Engineer: The target is a bacterial ester cyclase, with this sequence: MERFTSEFLPTGDPALARKFISPDVVMHFGGGTQQGRDMYLGIVAANMKAFPDLKWTVEDMRAEGDTVAIRYTMTGTHEGPFAGVEATGRAIRAESMAFYRLAHGKIVEERAQLDMLSILQQMGAIPAP
The starting minibinder is: MKRYLVTLRQPDGDNPGKYYLVDMLAEFDENGRRVSVEQSVRPDDDDEPDPAFMVLKSVKELN

This is the structural model for those sequences.
């Protein structure tokens, strides 16, 4: 538990993923589920292509039992396709929250929200007022 | 006030080859600040694959 809370970031680093993410992880993102550490790595790789300077900052963290809750700030510059929106060159800043359930020192389940509306608005994909 | 229906599409990890549409009904004030959002999920009848995990499908301004 303590090593997870001090070391894990959702950066898609394969060493961190191997260390902290179960091969059979279940992930709940928005309206659906995804499975597997390879799926996790694929999603993060695509995000890093979209935002090569992607950074996650831990703003708040709570742990109880086998569960850790983390609130992040995500920052980056939109330099590649994201959600089908071609690069705009805009800097983005969005909040994310995730609940992680651990077993045997690895994440076996994640429930996460990324503020997609804010990201899309900052990219100009949702018209400004 | 502006209201938008924003639709994203993502794969259904429990049913390979199928997709969900995620609808977000969002309201923004005159300064562009989000006042409210309601989210719902529905199966997509179209199974055409996307080039990315999550794709913006539409943004509709509502009156």
């Amino acid at each position: 538990m303590e090593r997870f809370t001090s070391e894990f970031l959702p950066t898609g680093d394969p060493a961190l993923a191997r260390k902290f993410i179960s091969p059979d992880v279940v992930m709940h993102f928005g309206g659906g589920t995804q499975q597997g550490r390879d799926m996790y790595l694929g999603i993060v790789a695509a995000n890093m292509k979209a935002f090569p300077d992607l950074k996650w900052t831990v703003e708040d963290m709570r742990a109880e039992g086998d569960t850790v809750a983390i609130r992040y700030t995500m920052t980056g510059t939109h330099e590649g396709p994201f959600a089908g929106v071609e690069a705009t060159g805009r800097a983005i800043r969005a909040e994310s929250m995730a609940f992680y359930r651990l077993a045997h020192g690895k994440i076996v389940e994640e429930r996460a929200q990324l503020d997609m509306l804010s990201i899309l608005q900052q990219m100009g994909a949702i018209p400004a007022p | 006030m502006k209201r938008y229906l924003v639709t994203l599409r993502q794969p259904d990890g429990d049913n390979p080859g199928k997709y969900y549409l995620v609808d977000m009904l969002a309201e923004f004030d005159e300064n562009g600040r989000r006042v409210s959002v309601e989210q719902s999920v529905r199966p997509d009848d179209d199974d055409e694959p996307d080039p990315a995990f999550m794709v913006l499908k539409s943004v509709k301004e509502l009156n």

Analyst: Every structure and binding effect discussed here is predicted rather than measured.

Engineer: Does the binder variant with D14H, V22H and R34L count as stronger, weaker or unchanged?

Analyst: Weaker, by prediction, so the starting design stays. Binder loop residue 14 trades hydrogen bonds to target Thr33 and Gln35 for packing against Thr33, while strand residue His22 bonds to target Gly30's backbone. Leu34 touches target Leu117 but cannot keep arginine's salt bridge to Asp115. The lost polar contacts may outweigh the gains.

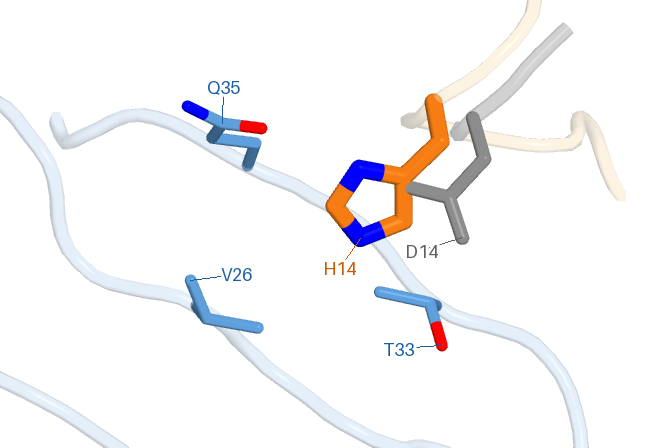
D14H beside target Thr33 and Gln35, with the old side chain gray, the new one orange and target residues blue. Here and below, any dashes link polar atoms that lie close in one sampled model; the text counts only contacts that most of the models share.

Engineer: Where does Y4L with F28Y and D29H land relative to the start?

Analyst: Above it in the predictions, so all three replacements carry forward. On the binder's first strand, Leu4 still lies against target Ile126 and Pro127, without tyrosine's hydrogen bond. On the second, Tyr28 adds a hydroxyl, bonds to target Gln121 and meets Pro129. Loop residue His29 has no lasting contact. No single replacement can take the credit.

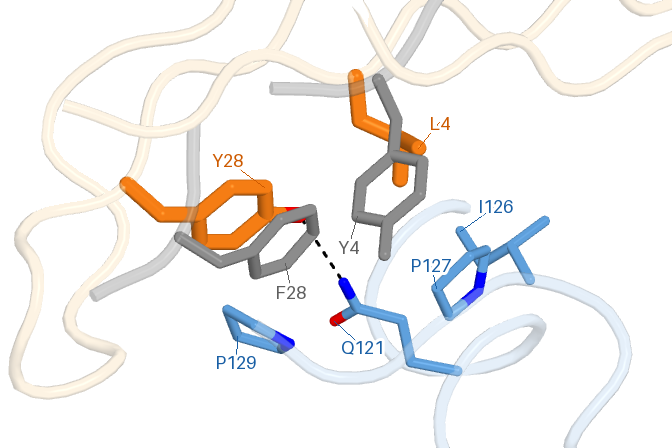
Y4L and F28Y with target Gln121, Ile126, Pro127 and Pro129.

Engineer: What is expected of D12E, F53Y and E61L against the best design so far?

Analyst: Binding is likely much impaired. Beforehand, binder Asp12 grazes target Thr33, Phe53 rests on Gln34, Met39 and Ile43, and Glu61 meets Pro127. The variant cannot be placed reliably on the target, so contacts cannot explain the drop.

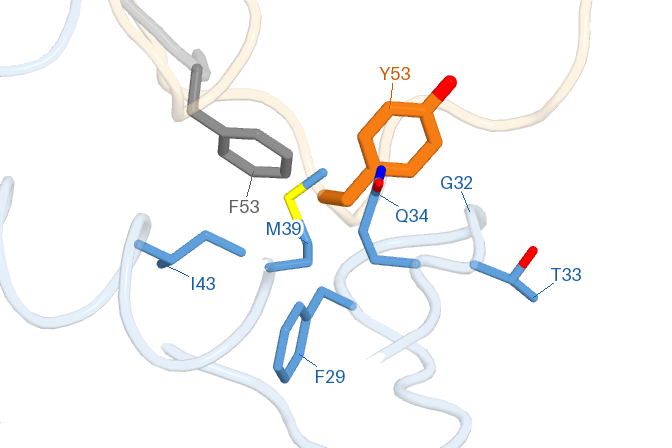
F53Y overlaid on the earlier design's pose, near target Gln34, Met39 and Ile43.

Engineer: Stronger, weaker or unchanged with V6T, R34S and Q39E?

Analyst: Predicted weaker. The more polar Thr6, on the binder's first strand, keeps target Leu117 but loses Ile126. Ser34 gives up the salt bridge, and Glu39 loses glutamine's bond to target Gly30's backbone. Any of these could contribute.

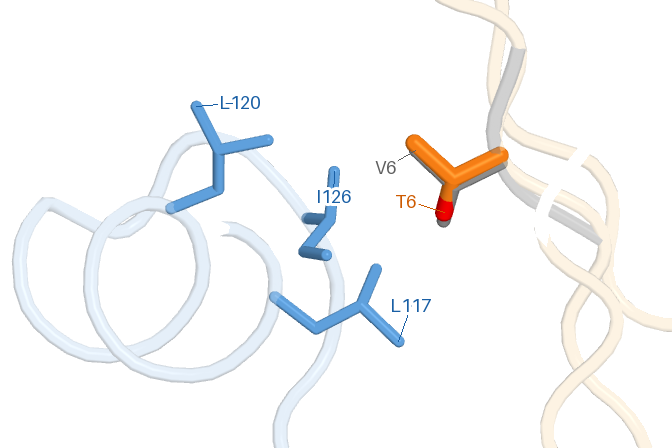
V6T with target Leu117, Leu120 and Ile126.

Engineer: Where do M24T, F53I and L56N put the design?

Analyst: Far below the best design so far, as modelled. Binder Thr24 still touches target Leu117, but Ile53 retains only Ile43. On the fourth strand, Asn56 keeps the backbone bond to target Ala83 while losing Ala125 and Ile126. Reduced hydrophobic packing is a plausible cause.

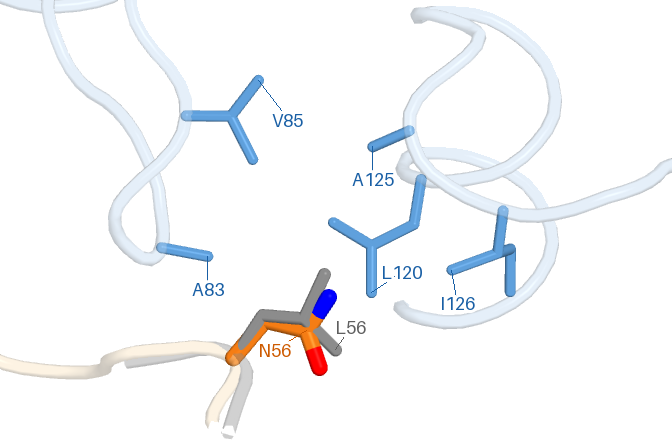
L56N with target Ala83, Ala125 and Ile126.

Engineer: What is the expected outcome of M24E with M54I?

Analyst: Binding is likely severely impaired. Binder Met24 and Met54 cover target Leu117 and Met116, respectively. A charge or a branched side chain might suit that greasy surface poorly, but no dependable binding arrangement emerges to support either explanation.

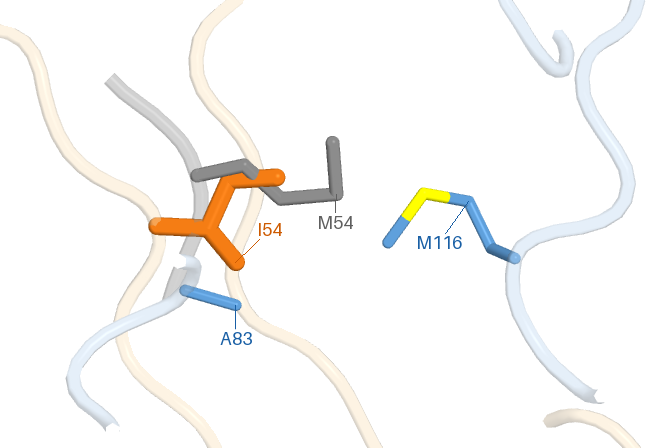
M54I overlaid on the earlier design's pose, near target Ala83 and Met116.

Engineer: How would you class D12L with D14L: stronger, weaker or unchanged?

Analyst: Much weaker, by prediction. The binder's new loop leucines lie against target Thr33 and Gln35, but Asp14's hydrogen bond to Gln35 disappears. Greasy side chains may be a poor match for this polar strand.

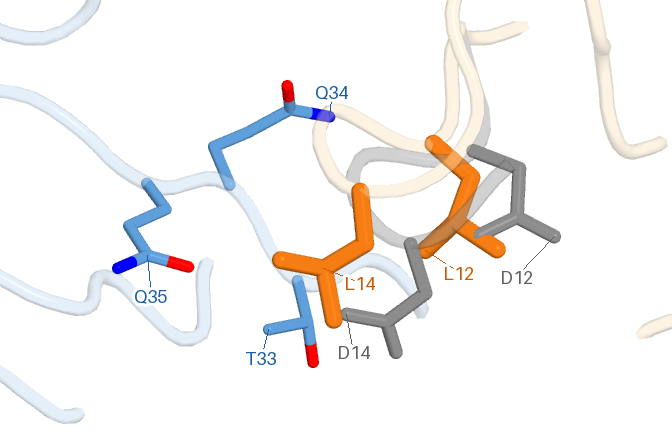
D12L and D14L with target Thr33, Gln34 and Gln35.

Engineer: Where does Q10M with Y20N land?

Analyst: Below the best design so far in predicted binding. Binder strand residue 10 goes from brushing target Phe29 to resting on Gly31. Asn20 exchanges tyrosine's packing against target Gly32 for a bond to Gly31's backbone. These contacts don't readily explain the decline.

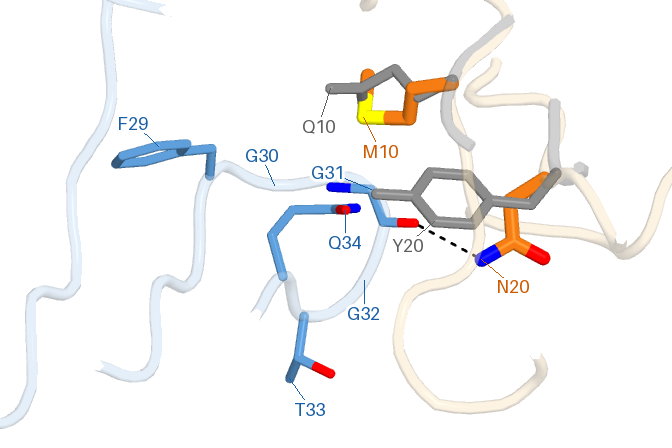
Q10M and Y20N with target Phe29, Gly31 and Gly32.

Engineer: What should we expect from V22Q, Q39Y and F53W?

Analyst: Likely impaired binding. Binder Gln22 gains a bond to target Gly30's backbone as Tyr39 loses one. Trp53 keeps target Met39 and Ile43 but leaves Gln34, so the larger ring may fit less well.

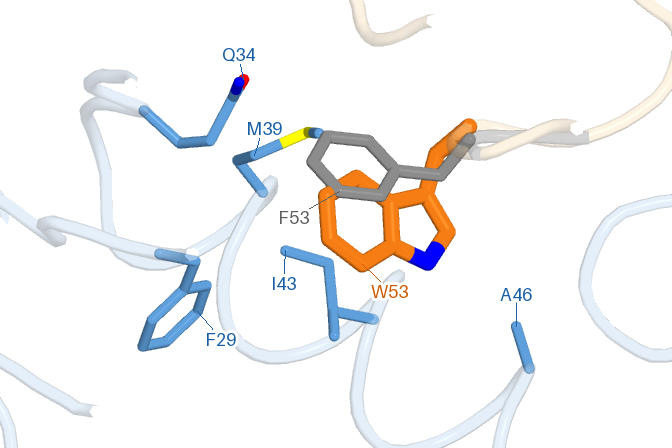
F53W with target Gln34, Met39 and Ile43.

Engineer: Is R34Q with F53I stronger, weaker or unchanged?

Analyst: Computed to be weaker. The binder's neutral Gln34 cannot form the salt bridge with target Asp115, and Ile53 again loses target Gln34 and Met39. Both charge and ring may matter, though this pair doesn't separate them.

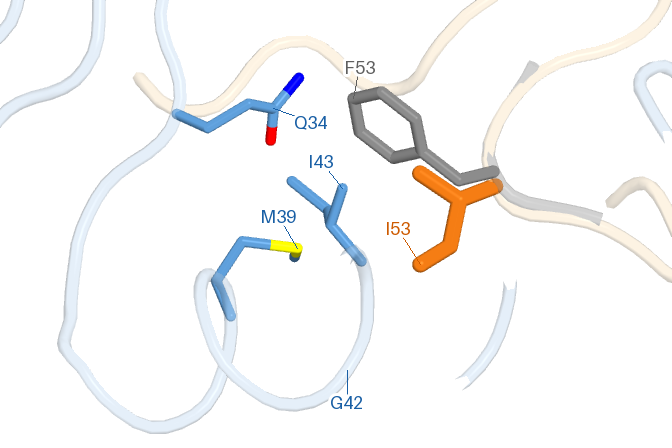
F53I with target Gln34, Met39 and Ile43.

Engineer: Where does the G13E and Y20F variant stand?

Analyst: Below the best design so far, as predicted. Binder Glu13 lies against target Thr33 and Gln34 but loses glycine's backbone bond to Thr33. Neighboring Pro11 and Asp14 also lose their hydrogen bonds, and Phe20 only skims target Gly31. Glycine may allow a loop shape needed for pairing with the target strand.

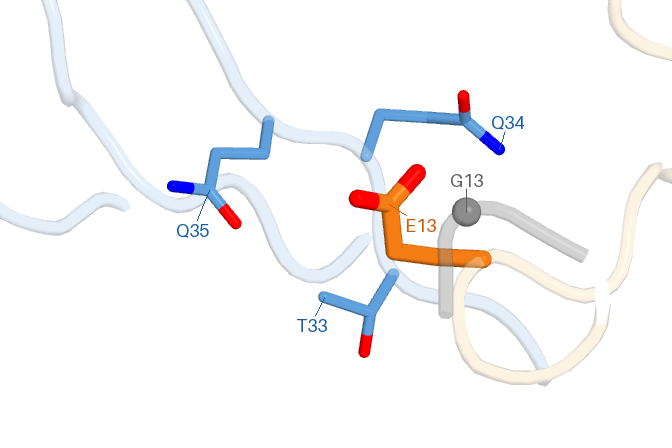
G13E with target Thr33, Gln34 and Gln35.

Engineer: What is the forecast for A26Y with R34H?

Analyst: Binding is expected to be greatly impaired. On the binder's second strand, Tyr26 reaches target Leu117 and hydrogen-bonds to Gln121, but His34 finds no stable partner, and several contacts elsewhere vanish. The missing salt bridge, the added bulk or both could be responsible.

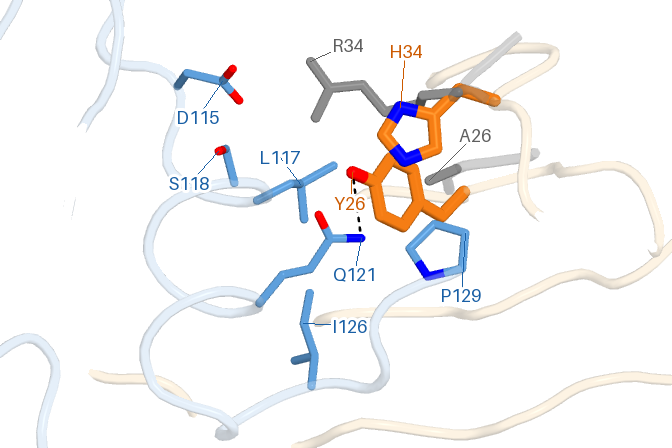
A26Y and R34H with target Asp115, Leu117 and Gln121.

Engineer: Stronger, weaker or unchanged for Y20N with F53Y?

Analyst: About unchanged in the predictions, so the variant isn't kept. Binder Asn20 loses contact with target Gly32, while Tyr53 holds Gln34 and Ile43 but not Met39. Tyrosine seems tolerable here, suggesting that F53Y alone doesn't explain the steep fall alongside D12E and E61L.

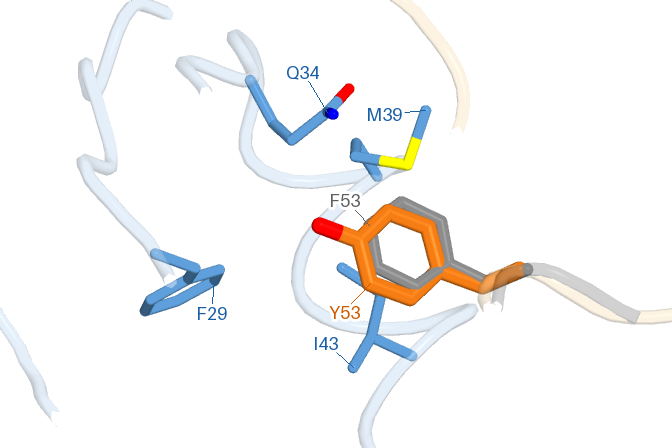
F53Y with target Phe29, Gln34, Met39 and Ile43.

Engineer: Where do Y20R, R34Q and L56I land together?

Analyst: Below the best design so far, as modelled. Binder Arg20 adds bonds to the backbone of target Gly31 and Thr33, and Ile56 shifts its packing from target Ala125 and Ile126 to Ala83 and Leu120. The salt bridge is lost again, which may outweigh the new bonds.

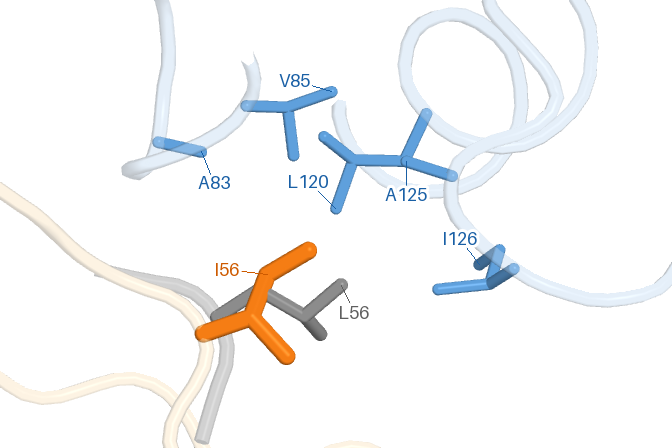
L56I with target Ala83, Leu120, Ala125 and Ile126.

Engineer: What is the expected effect of P11H with L56Y?

Analyst: Likely improved binding, and both carry forward. Binder His11 keeps proline's backbone bond to target Gln34. Tyr56 preserves leucine's contacts, adds target Val85 and Leu120, and hydrogen-bonds to Ala125's backbone. A ring spanning this hydrophobic patch with a polar tip could explain the gain, though His11 may contribute.

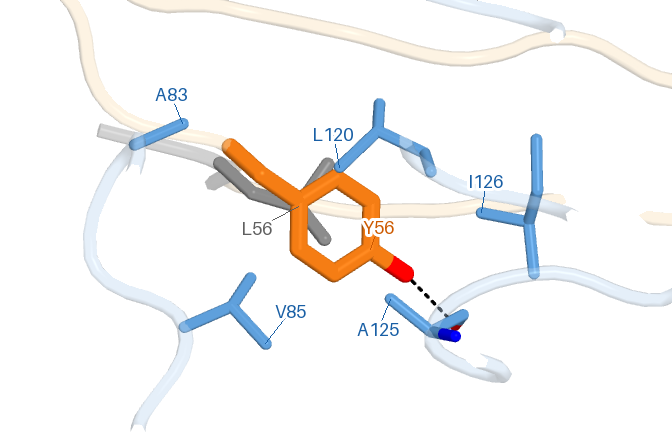
L56Y with target Ala83, Val85, Leu120, Ala125 and Ile126.

Engineer: Against that design, is D14G with Y20N stronger, weaker or unchanged?

Analyst: Predicted stronger, so both are kept. Binder Gly14 replaces aspartate's bonds to target Thr33 and Gln35 with a backbone bond to Thr33, and binder Asp12 now bonds to Thr33 too. Asn20 bonds to the backbone of target Gly31, which tyrosine only grazed. Since earlier variants containing Y20N bring no gain, glycine's flexibility may be the difference, but the surrounding sequence also differs.

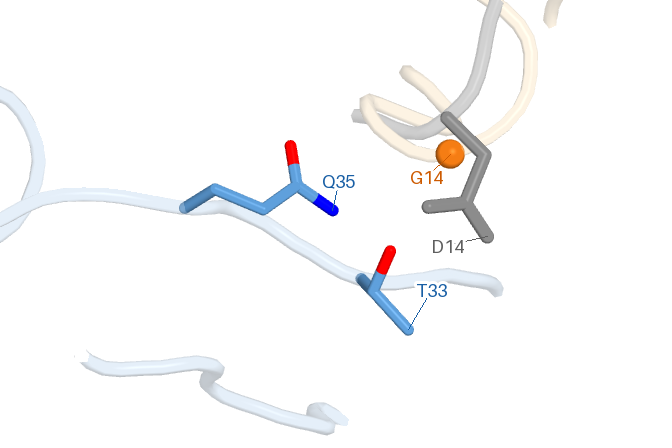
D14G with target Thr33 and Gln35.

Engineer: Which design is best overall?

Analyst: The one carrying Y4L, P11H, D14G, Y20N, F28Y, D29H and L56Y. It is predicted to bind far better than the start, with a confidently modelled interface: MKRLLVTLRQHDGGNPGKYNLVDMLAEYHENGRRVSVEQSVRPDDDDEPDPAFMVYKSVKELN

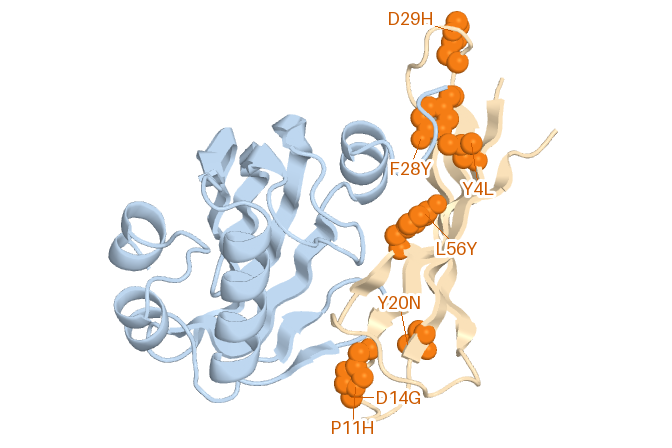
The final complex, with the target pale blue, the binder pale orange and side chains that differ from the start as orange spheres.

Engineer: What does this target want from a binder?

Analyst: The predictions favor hydrophobic cover for target Met116, Leu117, Ile126 and Pro127, supplied by binder Leu4, Val6, Leu8, Met24, Val37, Met54 and Val59. They also favor tyrosines that both pack and hydrogen-bond at binder positions 28 and 56, a phenylalanine-sized ring at 53 against target Ile43, and arginine at 34 opposite target Asp115. Along target Gly31 to Gln34, they favor hydrogen bonds involving the backbone, with glycines at binder positions 13 and 14.

They argue against removing binder Arg34, putting bulky side chains at 13 and 14, or placing small polar or charged residues at 6, 24 and 56. Because every variant combines replacements, each preference remains an inference.